The target is the bacterial putative septation protein SpoVG.

Target sequence: MEITEIRIHLRNEERLKAFATVTFDNTFVVHNMKIVNGNKGLIVCMPSRKIKDGTYKDIAHPITNEFRSKLENAVIKEYEKALKEQGSSAAAQKK

Starting binder sequence: SLLLRRRLRRMLRRVLRHAMAKFRRIGMLVDYRKVRRKMAEFERLVEEKFGGLSDEEFEEYEDEVENEMLEMIFIQMLRNDLFVDDNQ

Computed backbone of the complex, before any changes:
Amino acid sequence: MEITEIRIHLRNEERLKAFATVTFDNTFVVHNMKIVNGNKGLIVCMPSRKIKDGTYKDIAHPITNEFRSKLENAVIKEYEKALKEQGSSAAAQKK
Amino acid sequence: SLLLRRRLRRMLRRVLRHAMAKFRRIGMLVDYRKVRRKMAEFERLVEEKFGGLSDEEFEEYEDEVENEMLEMIFIQMLRNDLFVDDNQ
Repeated sequence: MEITEIRIHLRNEERLKAFATVTFDNTFVVHNMKIVNGNKGLIVCMPSRKIKDGTYKDIAHPITNEFRSKLENAVIKEYEKALKEQGSSAAAQKK
Repeated sequence: SLLLRRRLRRMLRRVLRHAMAKFRRIGMLVDYRKVRRKMAEFERLVEEKFGGLSDEEFEEYEDEVENEMLEMIFIQMLRNDLFVDDNQ
């Protein structure tokens, strides 16, 4: 399974850094992933919903640690790239 | 209606517990004192977003309302930085 596109929608808030949309194998897309500034650095949150038993579960997520790391690293890398591109065009003033 | 308002407040309390549990699983401990200080604002936002529903609409779409409320509250906790660890 290949990660074929990552779209970052920057929020630039203190905790909520961005939303992410990820396309796999050019055929399957997951929306509403979030990049969050956690206590120990950036965290990639999967979309979640309440299910029948009253608990909340990620409705799309990696099932192996290897792929979870691959996905999270790719999303964070793309976030950092988007952040650099924003900084280059916005030219820091006092922001 | 008064019944809708009571149901929305009950749902809000349930949603808050779930949001706090989700944040705990990702290593972000929610400060319940900060949440208490924001409760009036959360109740206002919930009333603003869902208070226009009829009782029948609420009953028919309860799960959808709850998932929407959870997303809103999850974002609001991030936006207002309702977490324990740093003194920002």

All structures and binding effects described here are computed predictions, not measurements.

The first mutant carries G27T, in a binder loop where glycine only grazes the target's N39. It is predicted to match the starting binder, which remains the parent sequence, the best design so far on which each mutant is built. Threonine also just brushes N39, so its added side chain seems to find little to hold.

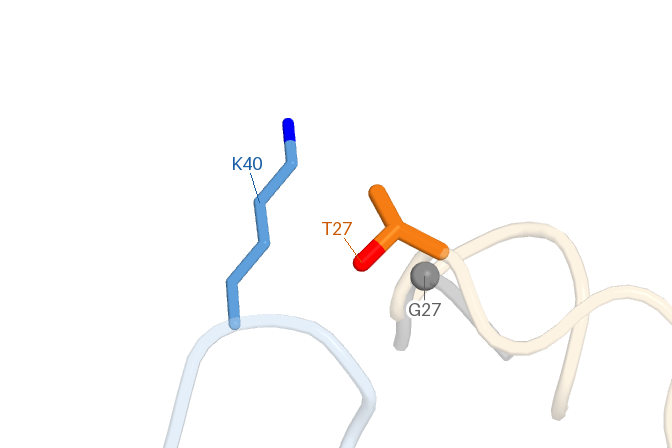
G27T is shown near target K40, with the old residue in gray, the new one in orange and the target residue in blue. Throughout, dashed lines are the polar contacts of just the one model drawn; the discussion ignores those that don't recur across predictions.

N67S changes a helix 3 asparagine that rests against target R49 and hydrogen-bonds to the backbone of target K50. According to the prediction, this mutant binds about as well as the parent sequence, which stays. Serine keeps both interactions, suggesting that a smaller polar side chain can do the same job.

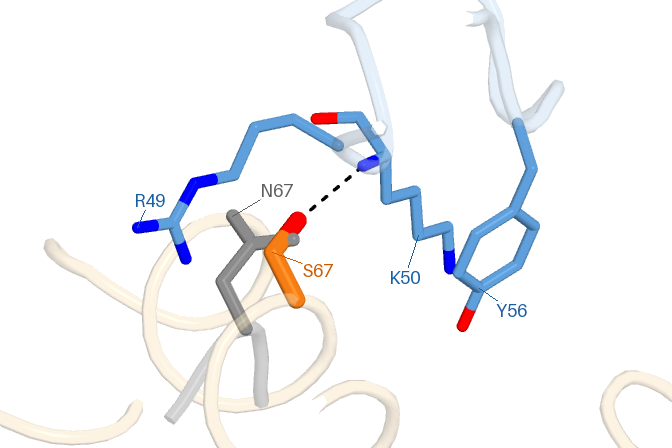
N67S is shown with target R49, K50 and Y56.

I26L and D81N come together. In helix 1, I26 touches target I43, while the loop residue D81 forms a salt bridge with target R15 but lies near the like-charged target E14. Binding is predicted to be favoured, and this mutant becomes the parent sequence. L26 reaches target C45 as well as I43, though binder M28 loses I43. N81 hydrogen-bonds to both E14 and R15 and lies against R15. Broader hydrophobic contact and relief of charge repulsion are both plausible reasons, and the pairing cannot separate them.

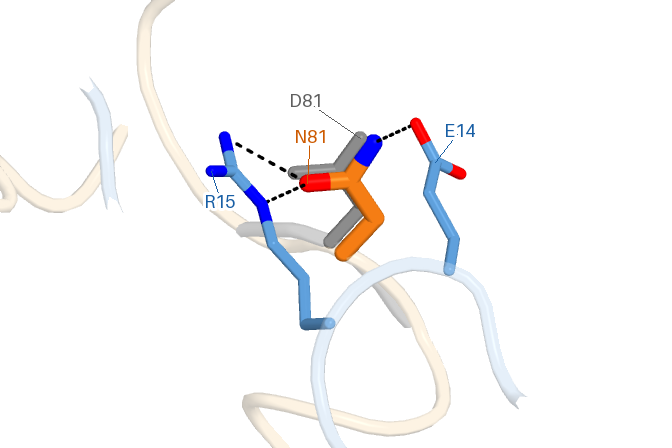
D81N is shown with target E14 and R15.

N67D puts a charge on the residue that touches target R49 and bonds to the K50 backbone. It yields a binder expected to grip less firmly than the parent sequence, and is dropped. Aspartate gains a salt bridge with R49 but loses the backbone hydrogen bond. Unlike asparagine or serine, its charged side chain cannot donate a hydrogen bond, which may explain the poor trade.

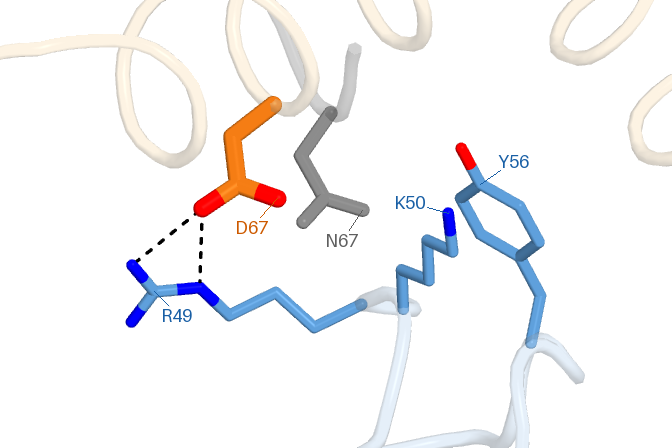
N67D is shown with target R49, K50 and Y56.

F83Y adds a hydroxyl to a loop phenylalanine that leans on target R15. This mutant is predicted to fall far short of the parent sequence and is discarded. It cannot be placed reliably on the target, so there are no new contacts to explain why so small a change costs so much.

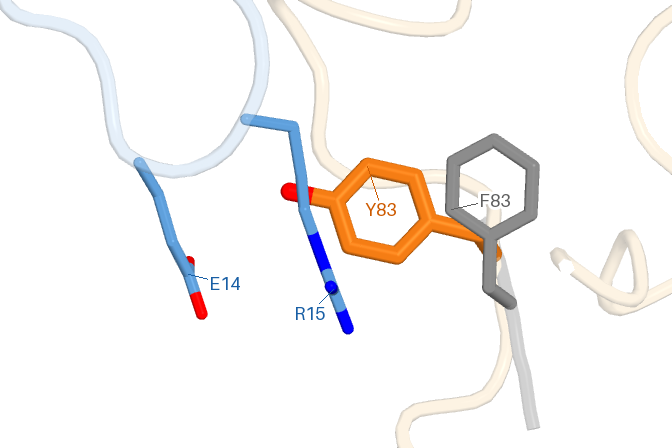
F83Y is shown with target E14 and R15.

F74E and I75V alter neighbours in helix 3, where F74 lies against target K34 and I75 touches target F19 and K34. The prediction has this mutant binding worse, so the parent sequence stands. E74 forms a salt bridge with K34, and V75 retains only F19. Lysine has a long hydrocarbon stem as well as a charged tip, and the new charge pair may not repay the lost nonpolar contact, though either edit could be responsible.

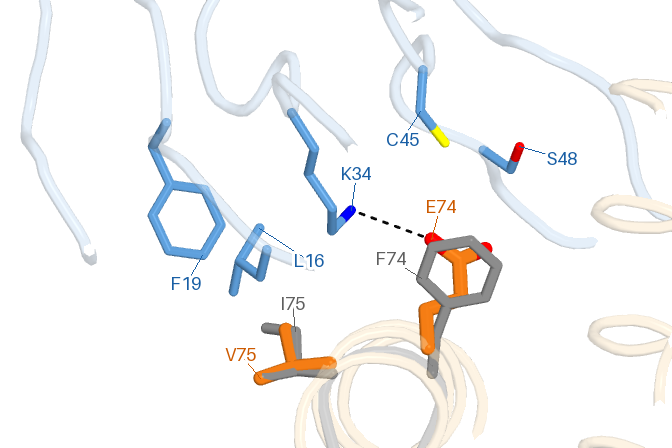
F74E and I75V are shown with target L16, F19, K34, C45 and S48.

N67Y brings an aromatic ring to the site where asparagine meets target R49 and the K50 backbone. Interaction with the target is expected to be disfavoured, and the edit is not kept. Tyrosine stays against R49 and hydrogen-bonds to target N32, but the K50 bond disappears and binder I75 loses target K34. As with aspartate, a new polar contact apparently cannot replace the backbone bond.

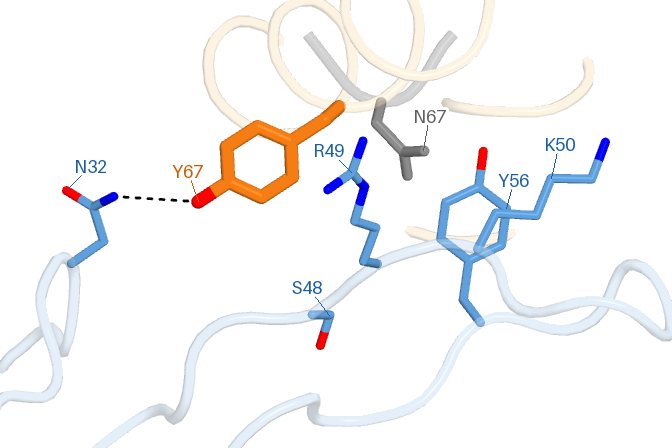
N67Y is shown with target N32, S48, R49, K50 and Y56.

E71W replaces a helix 3 glutamate that forms a salt bridge with target K34. The resulting binder has a weaker modelled grip than the parent sequence and is set aside. Tryptophan spreads over target F19, N32 and K34, but cannot pair with the lysine's charge. That pairing seems to be worth more here than the added surface.

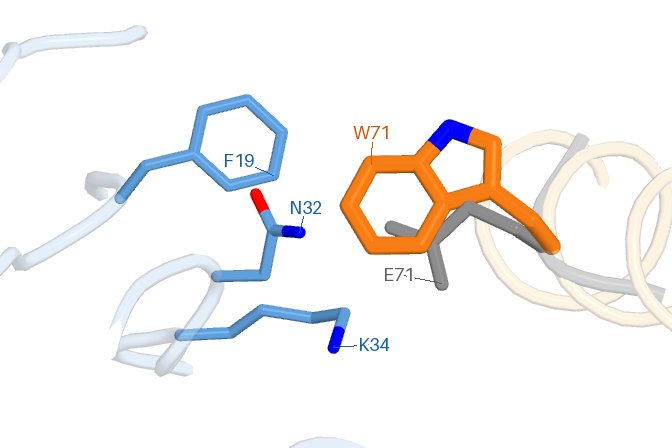
E71W is shown with target F19, N32 and K34.

The next mutant combines E66N with F83Y. In helix 3, E66 lies against target K50 and forms a salt bridge with it, while F83 touches target R15. This binder is computed to underperform the parent sequence by a wide margin, and neither edit is retained. No dependable bound arrangement emerges. Because F83Y does the same alone, the effect of E66N remains unknown.

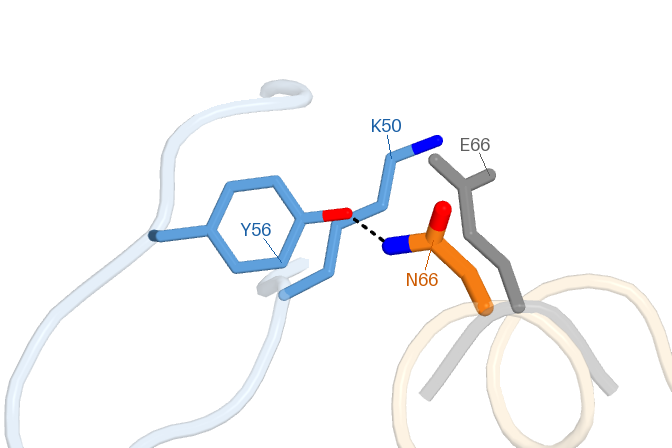
E66N is shown with target K50 and Y56.

E60R reverses the charge of a helix 3 residue that has no persistent contact with the target. According to the prediction, this mutant binds better, and it becomes the parent sequence. R60 has no lasting target partner either. Elsewhere, binder K22 gains a salt bridge with target D58, and binder I75 loses target K34. An indirect effect through overall charge or helix positioning is possible, but the contacts do not settle the cause.

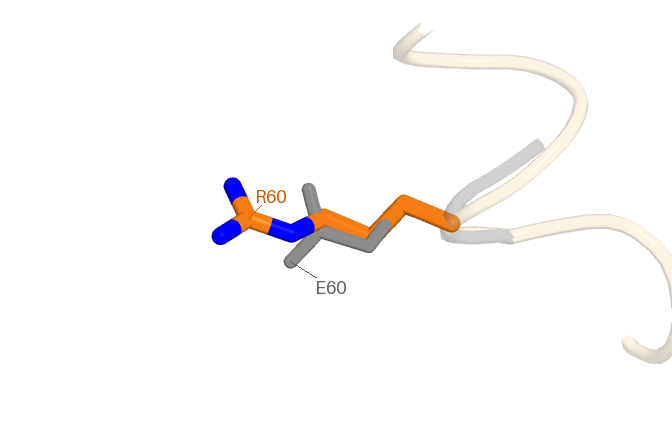
E60R is shown with no target residue close enough to be drawn.

R14K and N81Q each preserve a side chain's general chemistry. In helix 1, binder R14 sits near the like-charged target K50, while binder N81 hydrogen-bonds to target E14 and R15. Binding is predicted to be disfavoured, and the parent sequence is unchanged. K14 leaves the like charges close together, and Q81 touches E14 but makes neither hydrogen bond. Glutamine's extra length may misplace its amide, although a cost from R14K cannot be excluded.

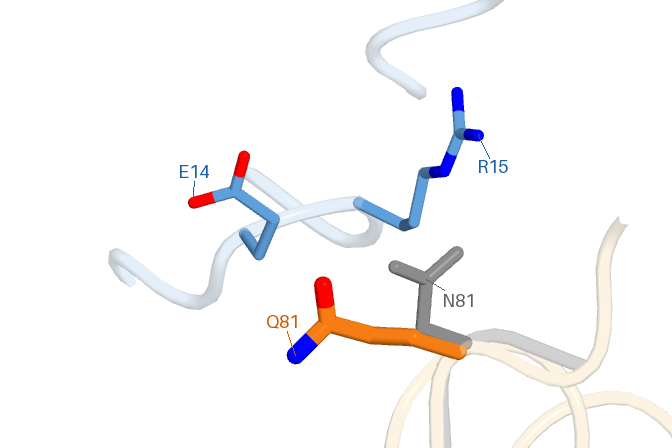
N81Q is shown with target E14 and R15.

N67W puts the largest side chain where asparagine contacts target R49 and the K50 backbone. It gives a binder expected to hold less firmly than the parent sequence, and is dropped. Tryptophan keeps R49 and bonds to the backbone of target S48 instead. Aspartate, tyrosine and tryptophan all lose the K50 bond and fare worse, whereas serine keeps it and holds level, so that particular bond probably matters.

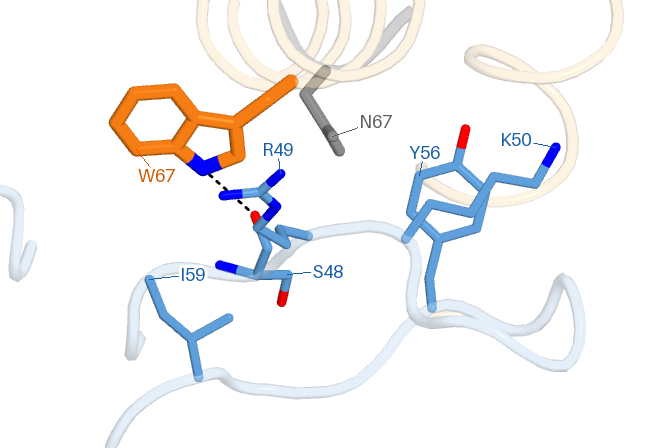
N67W is shown with target S48, R49, K50, Y56 and I59.

V15M is paired with R79H. In helix 1, V15 only skims target Y56, while R79 in helix 3 forms a salt bridge with target E13 but sits near the positive target R11. This mutant is predicted to outperform the parent sequence and takes its place. M15 has no regular target contact, and H79 rests against E13 and hydrogen-bonds to it. Mostly neutral histidine may keep E13 engaged without repelling R11, though V15M could contribute indirectly.

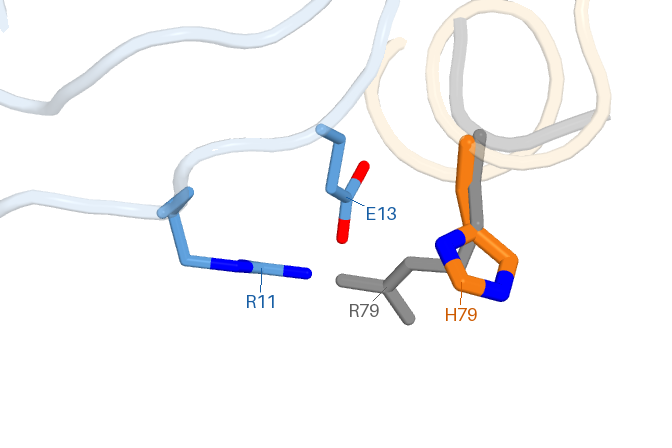
R79H is shown with target R11 and E13.

M28F and L70Q change a loop methionine nestled against target R15, V36 and G38, and a helix 3 leucine touching target Y56. The prediction puts binding far below that of the parent sequence, and both edits are discarded. Each new residue keeps the same partners, while binder E71 loses a hydrogen bond to target N32. These contacts hardly explain so large a drop. A rigid ring may fit less well than flexible methionine, or polar glutamine may suit Y56 less than leucine does.

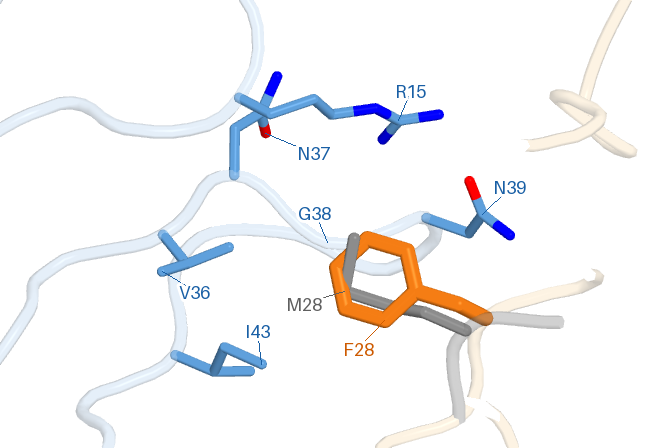
M28F is shown with target R15, V36, N37, G38, N39 and I43.

F42I and H79R alter a helix 2 residue with no sustained target contact and the histidine bonded to target E13. The interaction is computed to be disfavoured, so the parent sequence stays. R79 recovers the E13 salt bridge along with its closeness to target R11, and binder I75 gains target L16 and K34. The result again fits a preference for histidine at 79, but F42I might instead disturb the binder's own fold.

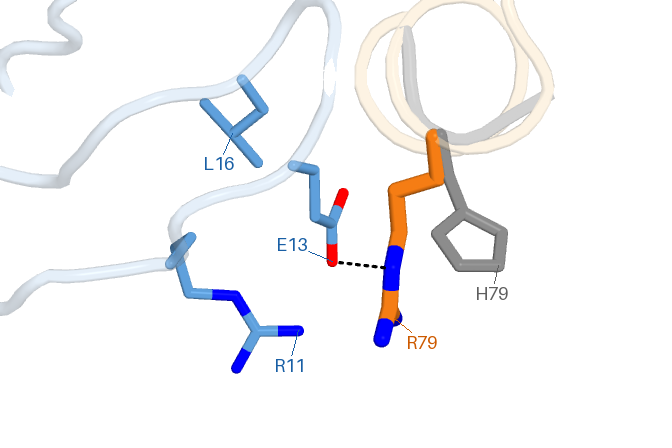
H79R is shown with target R11, E13 and L16.

L70Y and I75E both fall in helix 3, where L70 meets target Y56 and I75 meets target F19. They yield a binder predicted to grip far less firmly than the parent sequence, and are not carried forward. Y70 still touches Y56, and E75 touches F19 and target K34, but binder K22 and E71 lose their hydrogen bonds to target S48 and N32, respectively. A charge against the nonpolar F19 ring is a plausible cost, though L70Y may share the blame.

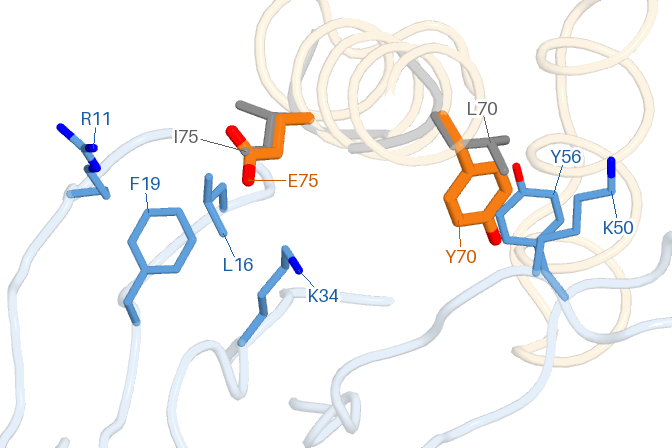
L70Y and I75E are shown with target R11, L16, F19, K34, K50 and Y56.

K22R comes with I75H. In helix 1, K22 hydrogen-bonds to target S48, lies along target Y56 and forms a salt bridge with target D58, while I75 touches target F19. According to the prediction, this mutant binds far worse, leaving the parent sequence in place. R22 bonds to S48 and Y56 but loses D58 and approaches the like-charged target K34. H75 touches F19 and K34, and binder E71 loses its bond to target N32. Poorer charge pairing at 22 and added polarity at 75 could each contribute.

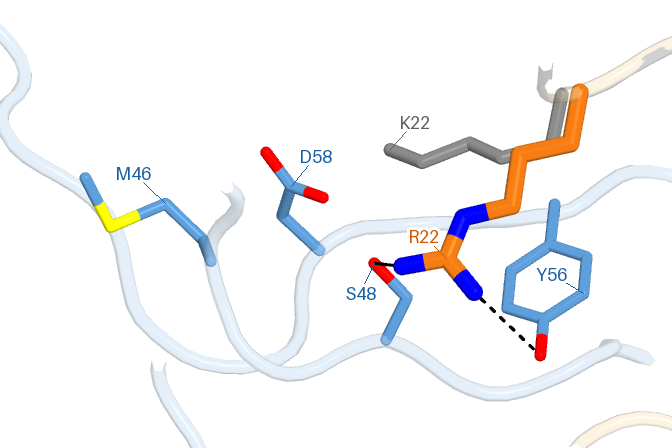
K22R is shown with target M46, S48, Y56 and D58.

L70F substitutes an aromatic ring for the leucine beside target Y56. Binding is expected to be essentially unaffected, and the parent sequence is retained. Phenylalanine keeps the Y56 contact, while binder K22 trades its salt bridge with target D58 for a hydrogen bond to the backbone of target M46. Position 70 appears to accept either nonpolar side chain.

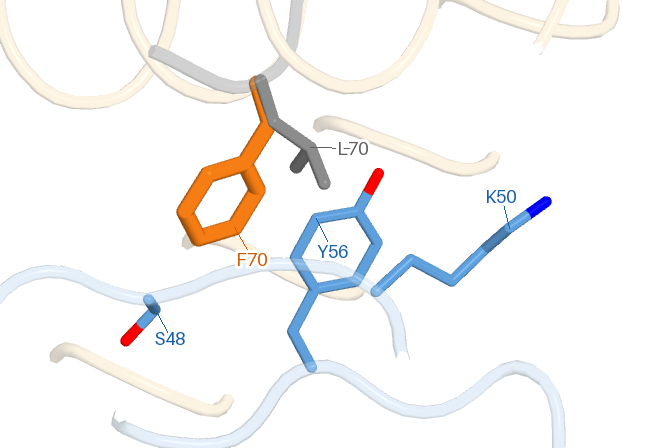
L70F is shown with target S48, K50 and Y56.

The best design overall carries V15M, I26L, E60R, R79H and D81N. It is predicted to bind far better than the starting binder, with a confidently modelled interface.

Final binder sequence: SLLLRRRLRRMLRRMLRHAMAKFRRLGMLVDYRKVRRKMAEFERLVEEKFGGLSDEEFERYEDEVENEMLEMIFIQMLHNNLFVDDNQ

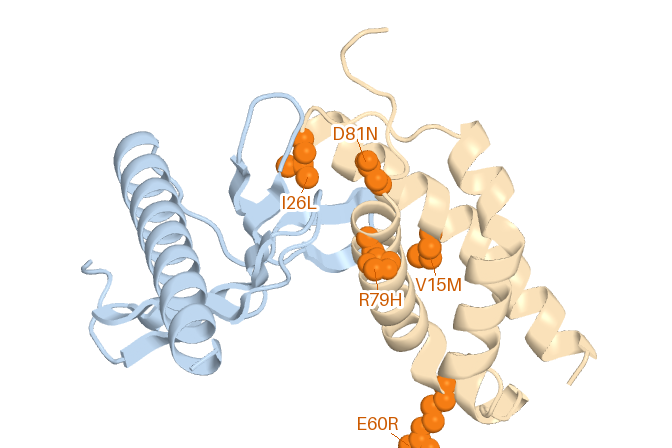
The whole final complex is shown with the target in pale blue, the binder in pale orange and the side chains that differ from the start as orange spheres.

Against SpoVG, the predictions favour a binder that lays nonpolar side chains across the target's strands and the adjoining loops. Binder L26 meets target I43 and C45, binder M28 and L78 cover target R15 and V36, binder F74 lies against target K34, and binder I75 meets target F19. Either leucine or phenylalanine serves at position 70, against target Y56, while position 83 favours phenylalanine against target R15.

Around these contacts, the favoured design pairs binder K22, E66 and E71 with the opposite charges of target D58, K50 and K34, respectively. Position 67 favours a small, neutral side chain that can hydrogen-bond to the target's K50 backbone. Where the target mixes charges, at R11, E13, E14 and R15, neutral hydrogen-bonding residues such as binder H79 and N81 appear preferable, although neither is tested alone. Arginine is favoured over glutamate at position 60 without a clear structural reason.

The predictions argue against tyrosine at 83, aspartate or bulky rings at 67, and exchanging the salt bridge at 71 for aromatic bulk. Less certainly, since the evidence comes from paired edits, they also discourage polar or charged residues at 70, 74 and 75.